# Shaping a minibinder against a Rhodobacterales exonuclease domain-containing protein

The surface we are looking at belongs to an exonuclease domain-containing protein from Rhodobacterales. Its helices present a tryptophan, a leucine, a tyrosine and a methionine, forming a hydrophobic patch bordered by loops and charged side chains. An 84-residue minibinder covers it.

Target sequence: MIQPVFIDFEASSLSPVSWPIEAGLAWLDERKVVVESRLIRPRPEWPEDDWNPASEEVHGISRSDLDDAATADDVASWLWETVAGRQLVSDAPEFDQRWLDRLLDRSGPQIDDFDRVVWQAFSDCGEVKAGRLHRVYEKRMNRPIRHRAGDDAACLCHAWLAGVGK

Starting binder: SRRRAKIFIIFLFLAVLIELIEELSKEVKKEVVREGKYVFEEVVKEALKVARSEKEVREREEELREFIRKKIEKLIEEVKEELQ

A model of the two together, with the target as the first chain:
């Protein structure tokens, strides 16, 4: 069975030059969902004018909330240590990969697509495990999107747990 | 939102898939699931072209279920022919 860490970011905007403002990680410790998250103090070279009020309306993080956040380097170190070489999974890997790379200030580990990982995990061994797949997406439909990185990563992990079962 | 639309379309796909494969032999089920990943991806992509919000997906649910059913039935037929 794959040992994934679910990742989500909040960002300054959805533009091509957007930068991460919050990182969230979630994973299973046995059958318990563990969640950690950090706000991110922007790197000085990240474009300040990319801060989009429309995105702020969604996540509720003010620009000034970031002034006292951990530095991007400290958050990057935390992320590396916490992930500890496990598979990264998100439901929006195209966006989350860019934000991960910007946080790390280099190409980071590949983030795999949630839907593909779930399909592979719960449809193997020559039997249809469609009931497990159904539980994953039933859980996703029934949990609200909170628009904060830790909570949204946790939602993916809870859906994964529903697929694992028992 | 478009994310919730995608999730609901996937839920519909899986509900129809479960219904159609329930009585198939183990060998046919295995092959349908193996090939079904590609049908799944095609169906989600096509469905999102016509229904871009959860509201639109729910309004078109019967149409989407029938579209999905036709795609899965075609796959089942092809798998059965291949396994003869």
């Amino acid at each position: 069975m794959i040992q994934p860490v679910f990742i989500d970011f909040e960002a300054s905007s959805l533009s091509p030059v957007s930068w991460p403002i919050e990182a969230g990680l979630a994973w299973l410790d046995e059958r318990k969902v563990v969640v950690e998250s950090r706000l991110i103090r922007p790197r000085p070279e990240w474009p300040e004018d990319d801060w989009n009020p429309a995105s702020e309306e969604v996540h509720g993080i003010s620009r000034s909330d970031l002034d006292d956040a951990a530095t991007a380097d400290d958050v990057a170190s935390w992320l590396w240590e916490t992930v500890a070489g496990r598979q990264l999974v998100s439901d929006a890997p195209e966006f989350d990969q860019r934000w991960l790379d910007r946080l790390l200030d280099r190409s980071g580990p590949q983030i795999d697509d949630f839907d593909r990982v779930v399909w592979q995990a719960f449809s193997d061994c020559g039997e249809v495990k469609a009931g497990r797949l159904h539980r994953v997406y039933e859980k996703r439909m029934n949990r609200p999107i909170r628009h904060r990185a830790g909570d949204d990563a946790a939602c993916l992990c809870h859906a994964w747990l529903a697929g694992v079962g028992k | 939102s478009r994310r919730r639309a995608k999730i609901f379309i996937i839920f519909l796909f899986l509900a129809v898939l479960i219904e159609l494969i329930e009585e198939l032999s183990k060998e046919v089920k295995k092959e349908v699931v193996r090939e079904g990943k590609y049908v799944f991806e095609e169906v989600v992509k096509e469905a999102l072209k016509v229904a871009r919000s959860e509201k639109e997906v729910r309004e078109r649910e019967e149409e989407l279920r029938e579209f999905i059913r036709k795609k899965i039935e075609k796959l089942i037929e092809e798998v059965k022919e291949e396994l003869q």

The binder's first helix lies along the target's Leu133, His134, Tyr137 and Met141. Its second runs past the target's Arg116 and the loop carrying Val128, and both reach the target's Trp119. Every structure and binding effect here is computed, not measured.

We compare each trial with the current lead, the best design so far, beginning with the starting binder.

## Trial 1: Leu14Tyr, Lys29Thr, Glu41Val

In the binder's first helix, Leu14 rests against the target's Trp119, Leu133 and Tyr137. In the second, Lys29 grazes target Val128, and Glu41 forms a salt bridge with target Arg116.

With all three replaced, predicted binding is weaker, and we keep the start. The variant cannot be placed reliably. A bulky tyrosine or the missing charge could be responsible.

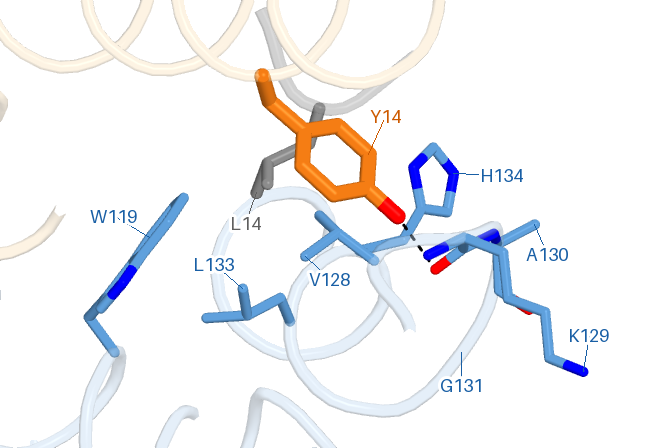
Leu14Tyr, with the old side chain gray, the new one orange, and target residues including Trp119, Leu133 and His134 blue. These views use one predicted model apiece and draw its polar contacts as dashes; the text goes by what most predictions agree on, which may be fewer bonds.

## Trial 2: Lys6His, Phe11Asp, Lys30Arg

The binder's Lys6 pairs with target Asp115, while Lys30 touches target Gly126. Phe11, on the first helix, sits among the target's His134, Tyr137, Glu138 and Met141.

This variant is a poorer predicted binder and is dropped. Its placement is uncertain, but an aspartate near Glu138 would plausibly trade hydrophobic contact for repulsion. The other mutations may contribute.

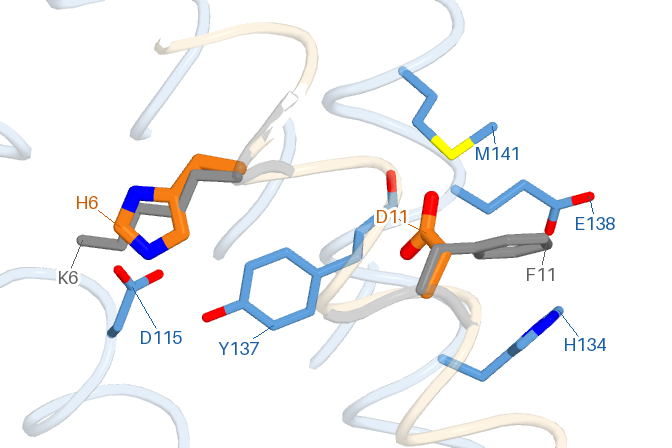
Phe11Asp and Lys6His, laid onto the earlier design's pose, with target Asp115, Tyr137 and Glu138.

## Trial 3: Val33Gly

Val33, in the binder's second helix, leans on the target's loop residue Val128.

Glycine makes predicted binding far weaker, so valine stays. No dependable bound arrangement emerges. Glycine probably costs twice, removing a hydrophobic contact and loosening the helix.

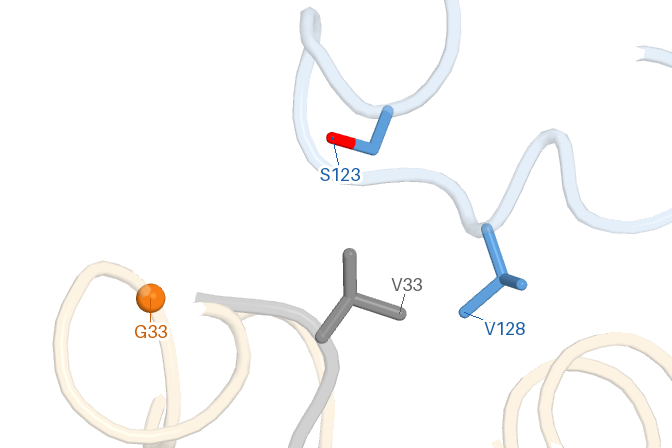
Val33Gly, laid onto the earlier design's pose, with target Ser123 and Val128.

## Trial 4: Phe8Leu, Val33Met, Gly36Ile

Here the binder's Phe8 touches target Met141, Val33 meets target Val128, and Gly36 only brushes target Trp119.

Predicted binding is about the same, and the start remains the current lead. Leu8 and Met33 keep their partners, and Ile36 settles against Trp119. However, binder Arg4 loses its hydrogen bond to Met141's backbone, and Lys30 leaves target Gly126. Gains and losses may cancel.

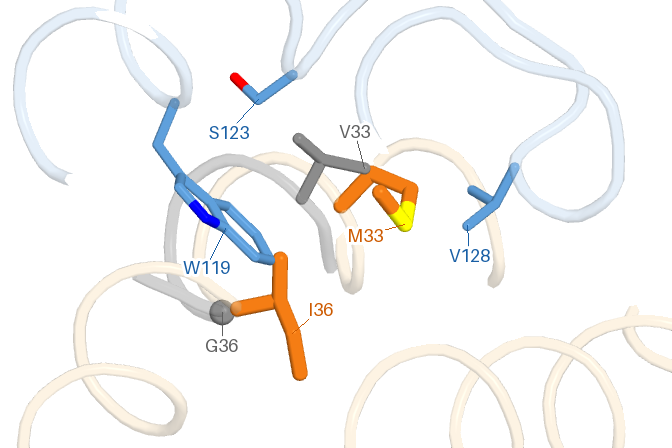
Val33Met and Gly36Ile beside target Trp119, Ser123 and Val128.

## Trial 5: Phe8Ile

Now the binder's Phe8, lying against target Met141, changes alone.

The mutation is predicted to leave binding essentially unchanged and is not kept. Isoleucine still reaches Met141, while contacts around the target's Val128 loop rearrange. Apparently this position does not need an aromatic ring.

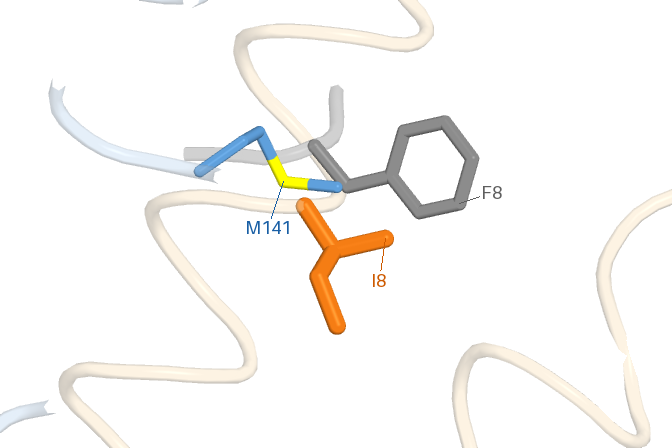
Phe8Ile beside target Met141.

## Trial 6: Glu41Met

Methionine replaces the second-helix glutamate that pairs with the target's Arg116.

This is predicted to weaken binding, and we set it aside. The new contacts cannot be trusted, but methionine cannot form a salt bridge. A likely cost is leaving Arg116 without an acidic partner on the binder.

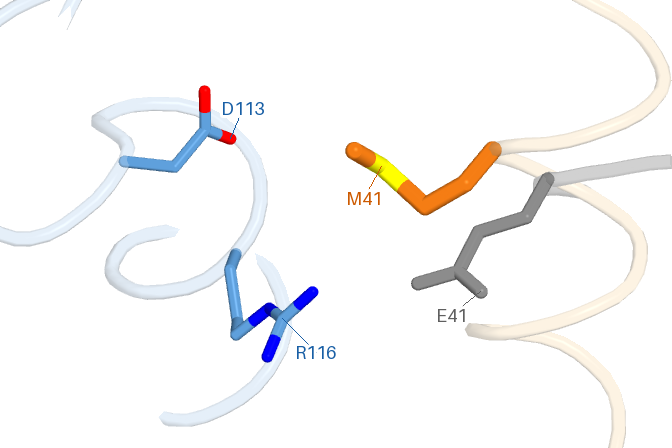
Glu41Met with target Asp113 and Arg116.

## Trial 7: Ile18Asp

Ile18, on the binder's first helix, contacts the target's Ala130 and His134.

With aspartate, predicted binding is stronger, and this becomes the current lead. Asp18 lies against the target's Val128 and Lys129, forming a salt bridge with the lysine. Binder Leu17 also reaches Val128, and Val33's backbone hydrogen-bonds to target Trp119, although Arg4 and Lys30 lose some contact. A polar side chain seems to suit this loop edge.

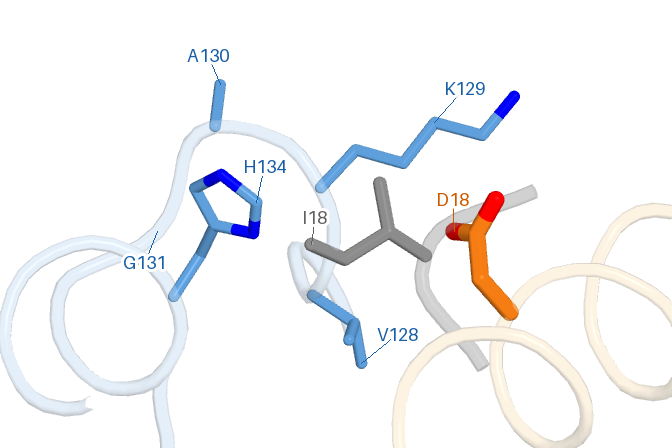
Ile18Asp with target Val128, Lys129, Ala130 and His134.

## Trial 8: Phe11Leu

We return to the binder's Phe11 and its target neighbours His134, Tyr137, Glu138 and Met141.

Leucine gives a better predicted binder, so it joins Asp18 in the current lead. It keeps Tyr137 and Met141 as partners. Reduced contact does not itself explain the gain, but perhaps a smaller hydrophobic group fits this helical face more comfortably.

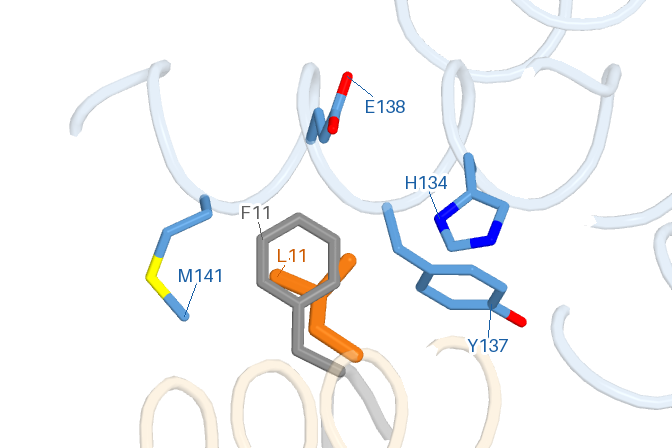
Phe11Leu with target His134, Tyr137, Glu138 and Met141.

## Trial 9: Asp18Ser

In the current lead, Asp18 now only skims the target's Val128 and Lys129.

Serine makes little difference to predicted binding, and we retain aspartate. Ser18 touches both residues and hydrogen-bonds to Lys129's backbone. This suggests that being small and polar matters more here than carrying a charge.

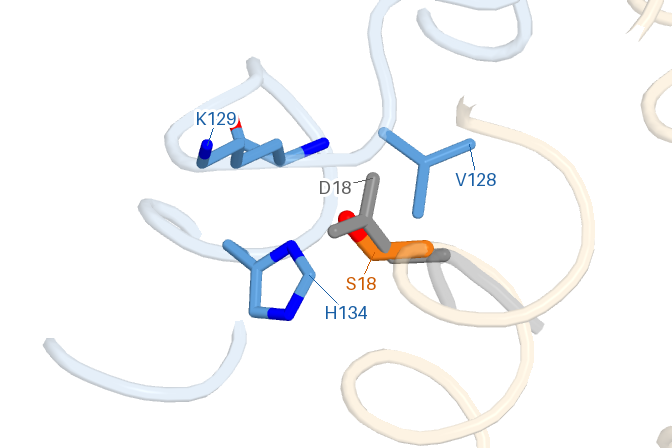
Asp18Ser with target Val128, Lys129 and His134.

## Trial 10: Arg4Met, Ile10Leu, Gly36Ile

The binder's Arg4 hydrogen-bonds to the backbone of target Met141. Ile10 rests on target Tyr137, and Gly36 scarcely reaches target Trp119.

Together, these mutations are predicted to weaken binding greatly, and none is kept. Met4 touches Met141 without the hydrogen bond, Leu10 adds contact with Trp119, and Ile36 stays marginal. Binder Val33 also loses its bond to Trp119. The lost hydrogen bonds may matter, but we cannot single out a mutation.

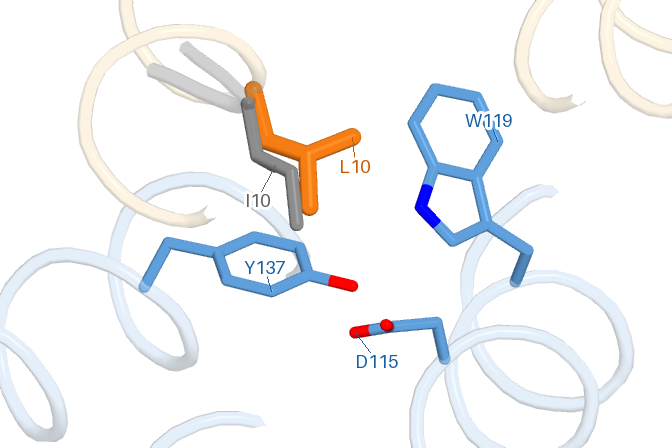
Ile10Leu with target Asp115, Trp119 and Tyr137.

## Trial 11: Ile10Val, Phe40Tyr

Ile10 meets target Tyr137 from the first helix, while Phe40 covers target Asp115 and Trp119 from the second.

Predicted binding is weaker, so the current lead stands. Val10 keeps its partner, and Tyr40 adds hydrogen bonds to the target backbone at Asp115 and Arg116. Yet binder Lys6 approaches the similarly charged target Arg140, and Val33's bond to Trp119 disappears. Those costs may outweigh the additions.

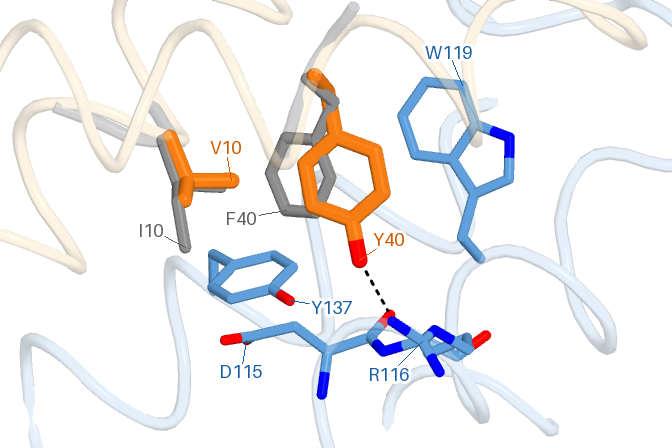
Phe40Tyr and Ile10Val with target Asp115, Arg116, Trp119 and Tyr137.

## Trial 12: Leu14Pro

The binder's Leu14 now nestles among the target's Trp119, Leu133 and His134.

The proline variant is a far poorer predicted binder, and we discard it. It has no reliable placement. Proline lacks the backbone hydrogen a helix relies on, so it probably distorts the first helix while removing a central hydrophobic contact.

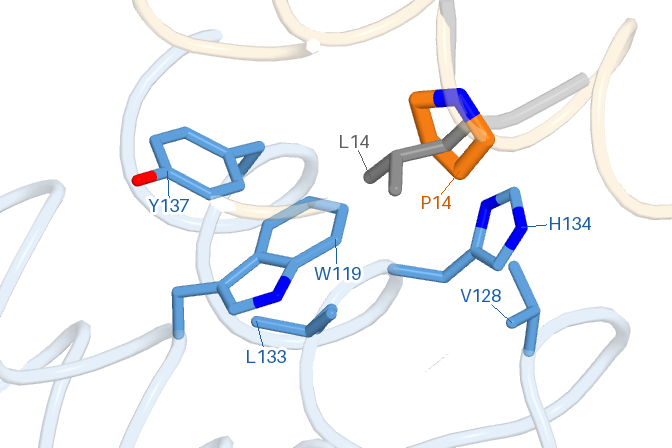
Leu14Pro, laid onto the earlier design's pose, with target Trp119, Leu133 and His134.

## Trial 13: Lys37Gly

Lys37, in the binder's second helix, lies against target Trp119.

Predicted binding holds roughly level, and the current lead is unchanged. Glycine makes only glancing contact with the tryptophan, so the lysine side chain seems to contribute little overall.

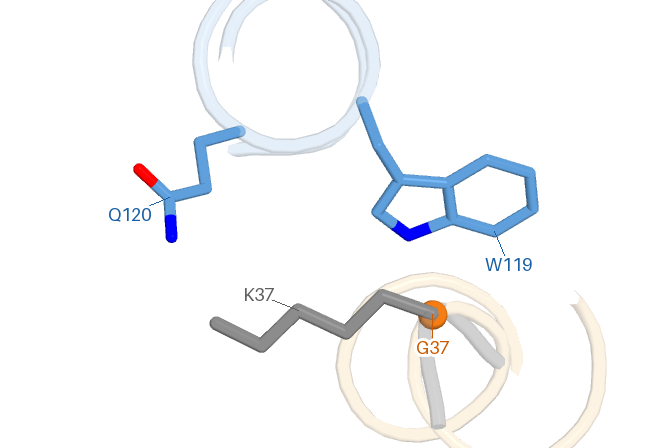
Lys37Gly with target Trp119 and Gln120.

## Trial 14: Arg3Gly, Arg4Met, Ile10Phe

The binder's Arg3 pairs with target Asp91, touches Ile145 and sits near the positive Arg140. Arg4 bonds to target Met141's backbone, and Ile10 contacts target Tyr137.

Predicted binding is much weaker, and the variant is dropped. Gly3 makes no lasting contact, Met4 rests on Met141 and Ile145, and Phe10 spreads across target Trp119, Leu133 and Tyr137. Losing the arginines' polar interactions, or crowding from the ring, could explain the result.

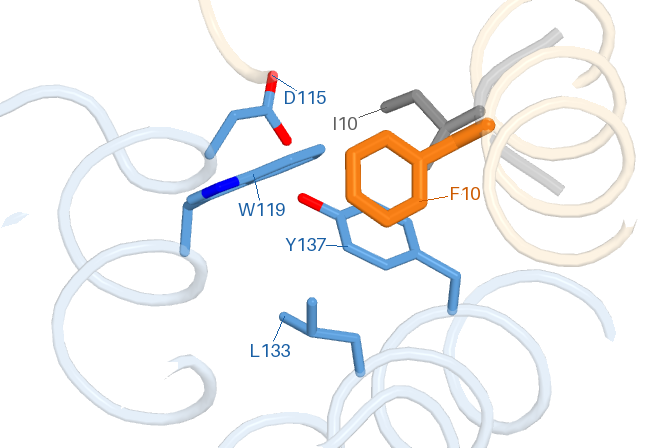
Ile10Phe with target Trp119, Leu133 and Tyr137.

## Trial 15: Leu14Trp, Asp18Trp, Phe40Asn

Binder Leu14 contacts the target's Trp119, Leu133 and His134. Asp18 brushes the target's Val128 and Lys129, and Phe40 covers its Asp115 and Trp119.

This combination is predicted to weaken binding sharply and goes no further. Its position on the target is unclear. The tryptophans may overcrowd the interface, while asparagine removes hydrophobic surface.

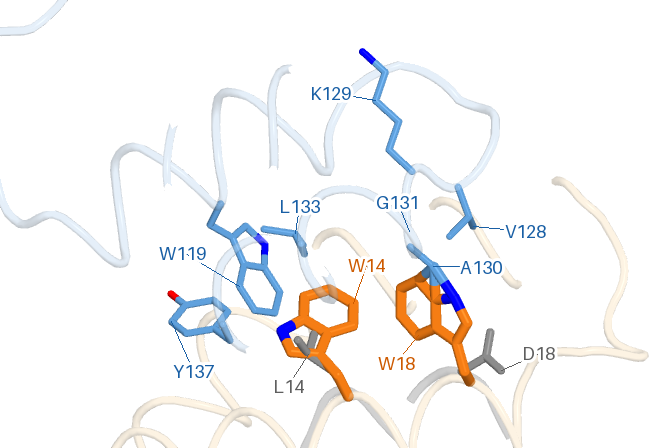
Leu14Trp and Asp18Trp with target Trp119, Val128, Lys129 and Leu133.

## Trial 16: Ala15Asp, Lys37Phe

Ala15, on the first helix, hardly reaches target His134. Lys37, on the second, rests on target Trp119.

The pair is predicted to strengthen binding, and both enter the current lead. Asp15 hydrogen-bonds to His134, and Phe37 spans target Asp115, Arg116 and Trp119, though binder Val33 loses its backbone bond. The new hydrogen bond, the ring's broader coverage, or both may account for the gain.

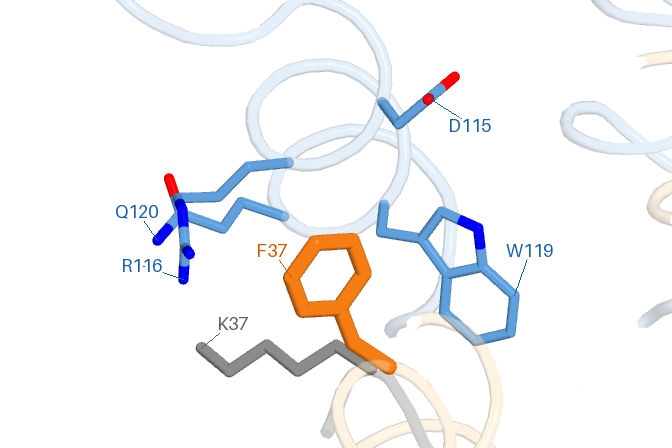
Lys37Phe with target Asp115, Arg116, Trp119 and Gln120.

## Trial 17: Tyr38Asp, Phe40Gln, Glu41Gln

All three mutations lie in the binder's second helix. Tyr38 has no consistent target partner, Phe40 covers target Asp115 and Trp119, and Glu41 pairs with target Arg116.

Predicted binding is stronger, and we keep all three. Asp38 takes over the salt bridge, Gln40 stays against Trp119, and Gln41 grazes Asp115. Binder Leu14 regains target Tyr137, and Val33's bond to Trp119 returns. Arg116 plausibly accepts an acid from either position, though the individual contributions remain unresolved.

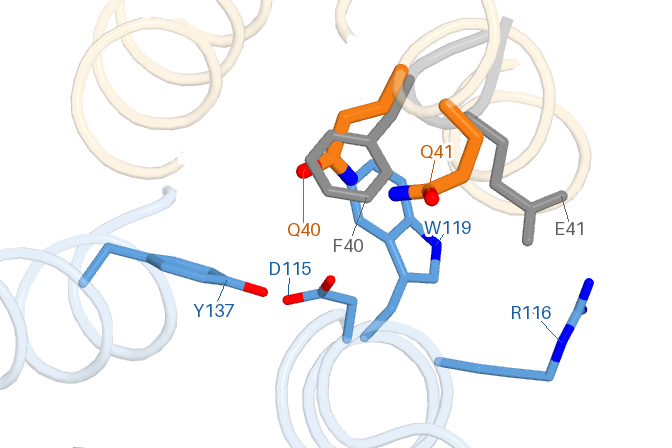
Phe40Gln and Glu41Gln with target Asp115, Arg116, Trp119 and Tyr137.

## What this target wants from a binder

The best design overall comes from trial 17 and is a far better predicted binder than the start, with a confidently modelled interface. It carries Phe11Leu, Ala15Asp, Ile18Asp, Lys37Phe, Tyr38Asp, Phe40Gln and Glu41Gln.

Final binder: SRRRAKIFIILLFLDVLDELIEELSKEVKKEVVREGFDVQQEVVKEALKVARSEKEVREREEELREFIRKKIEKLIEEVKEELQ

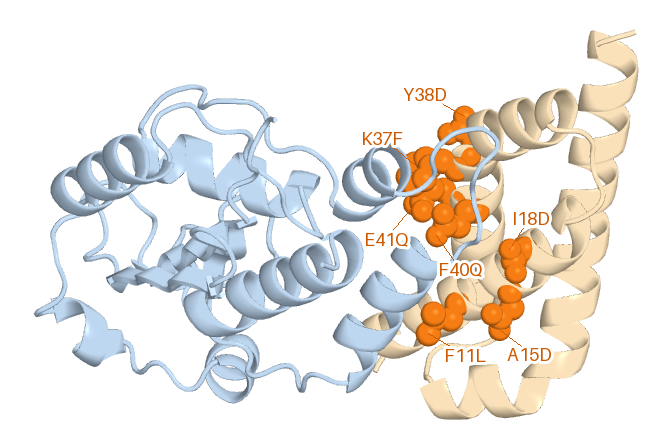
The whole final complex, with the target pale blue, the binder pale orange, and side chains that differ from the start as orange spheres.

The predictions favor a hydrophobic centre of moderately sized side chains. Binder Ile7, Ile10, Leu11 and Leu14 gather around target Tyr137, while position 8 accepts aliphatic or aromatic groups. On the second helix, position 33 needs a side chain against target Val128, with valine serving well. Phe37 joins the first helix's Phe13 against target Trp119.

Around that centre, they favor complementary polar groups. Binder Arg3 and Lys6 pair with target Asp91 and Asp115, Arg4 bonds to target Met141's backbone, and Asp15 bonds to target His134. Position 18 prefers a small polar residue, and an acid at 38 or 41 answers target Arg116.

They argue against proline at binder position 14, glycine at 33, and leaving Arg116 unpaired. Large aromatics at 14, aspartate at 11, and replacements of Arg3, Arg4 or Ile10 also look unfavorable, although that evidence comes only from combined mutations.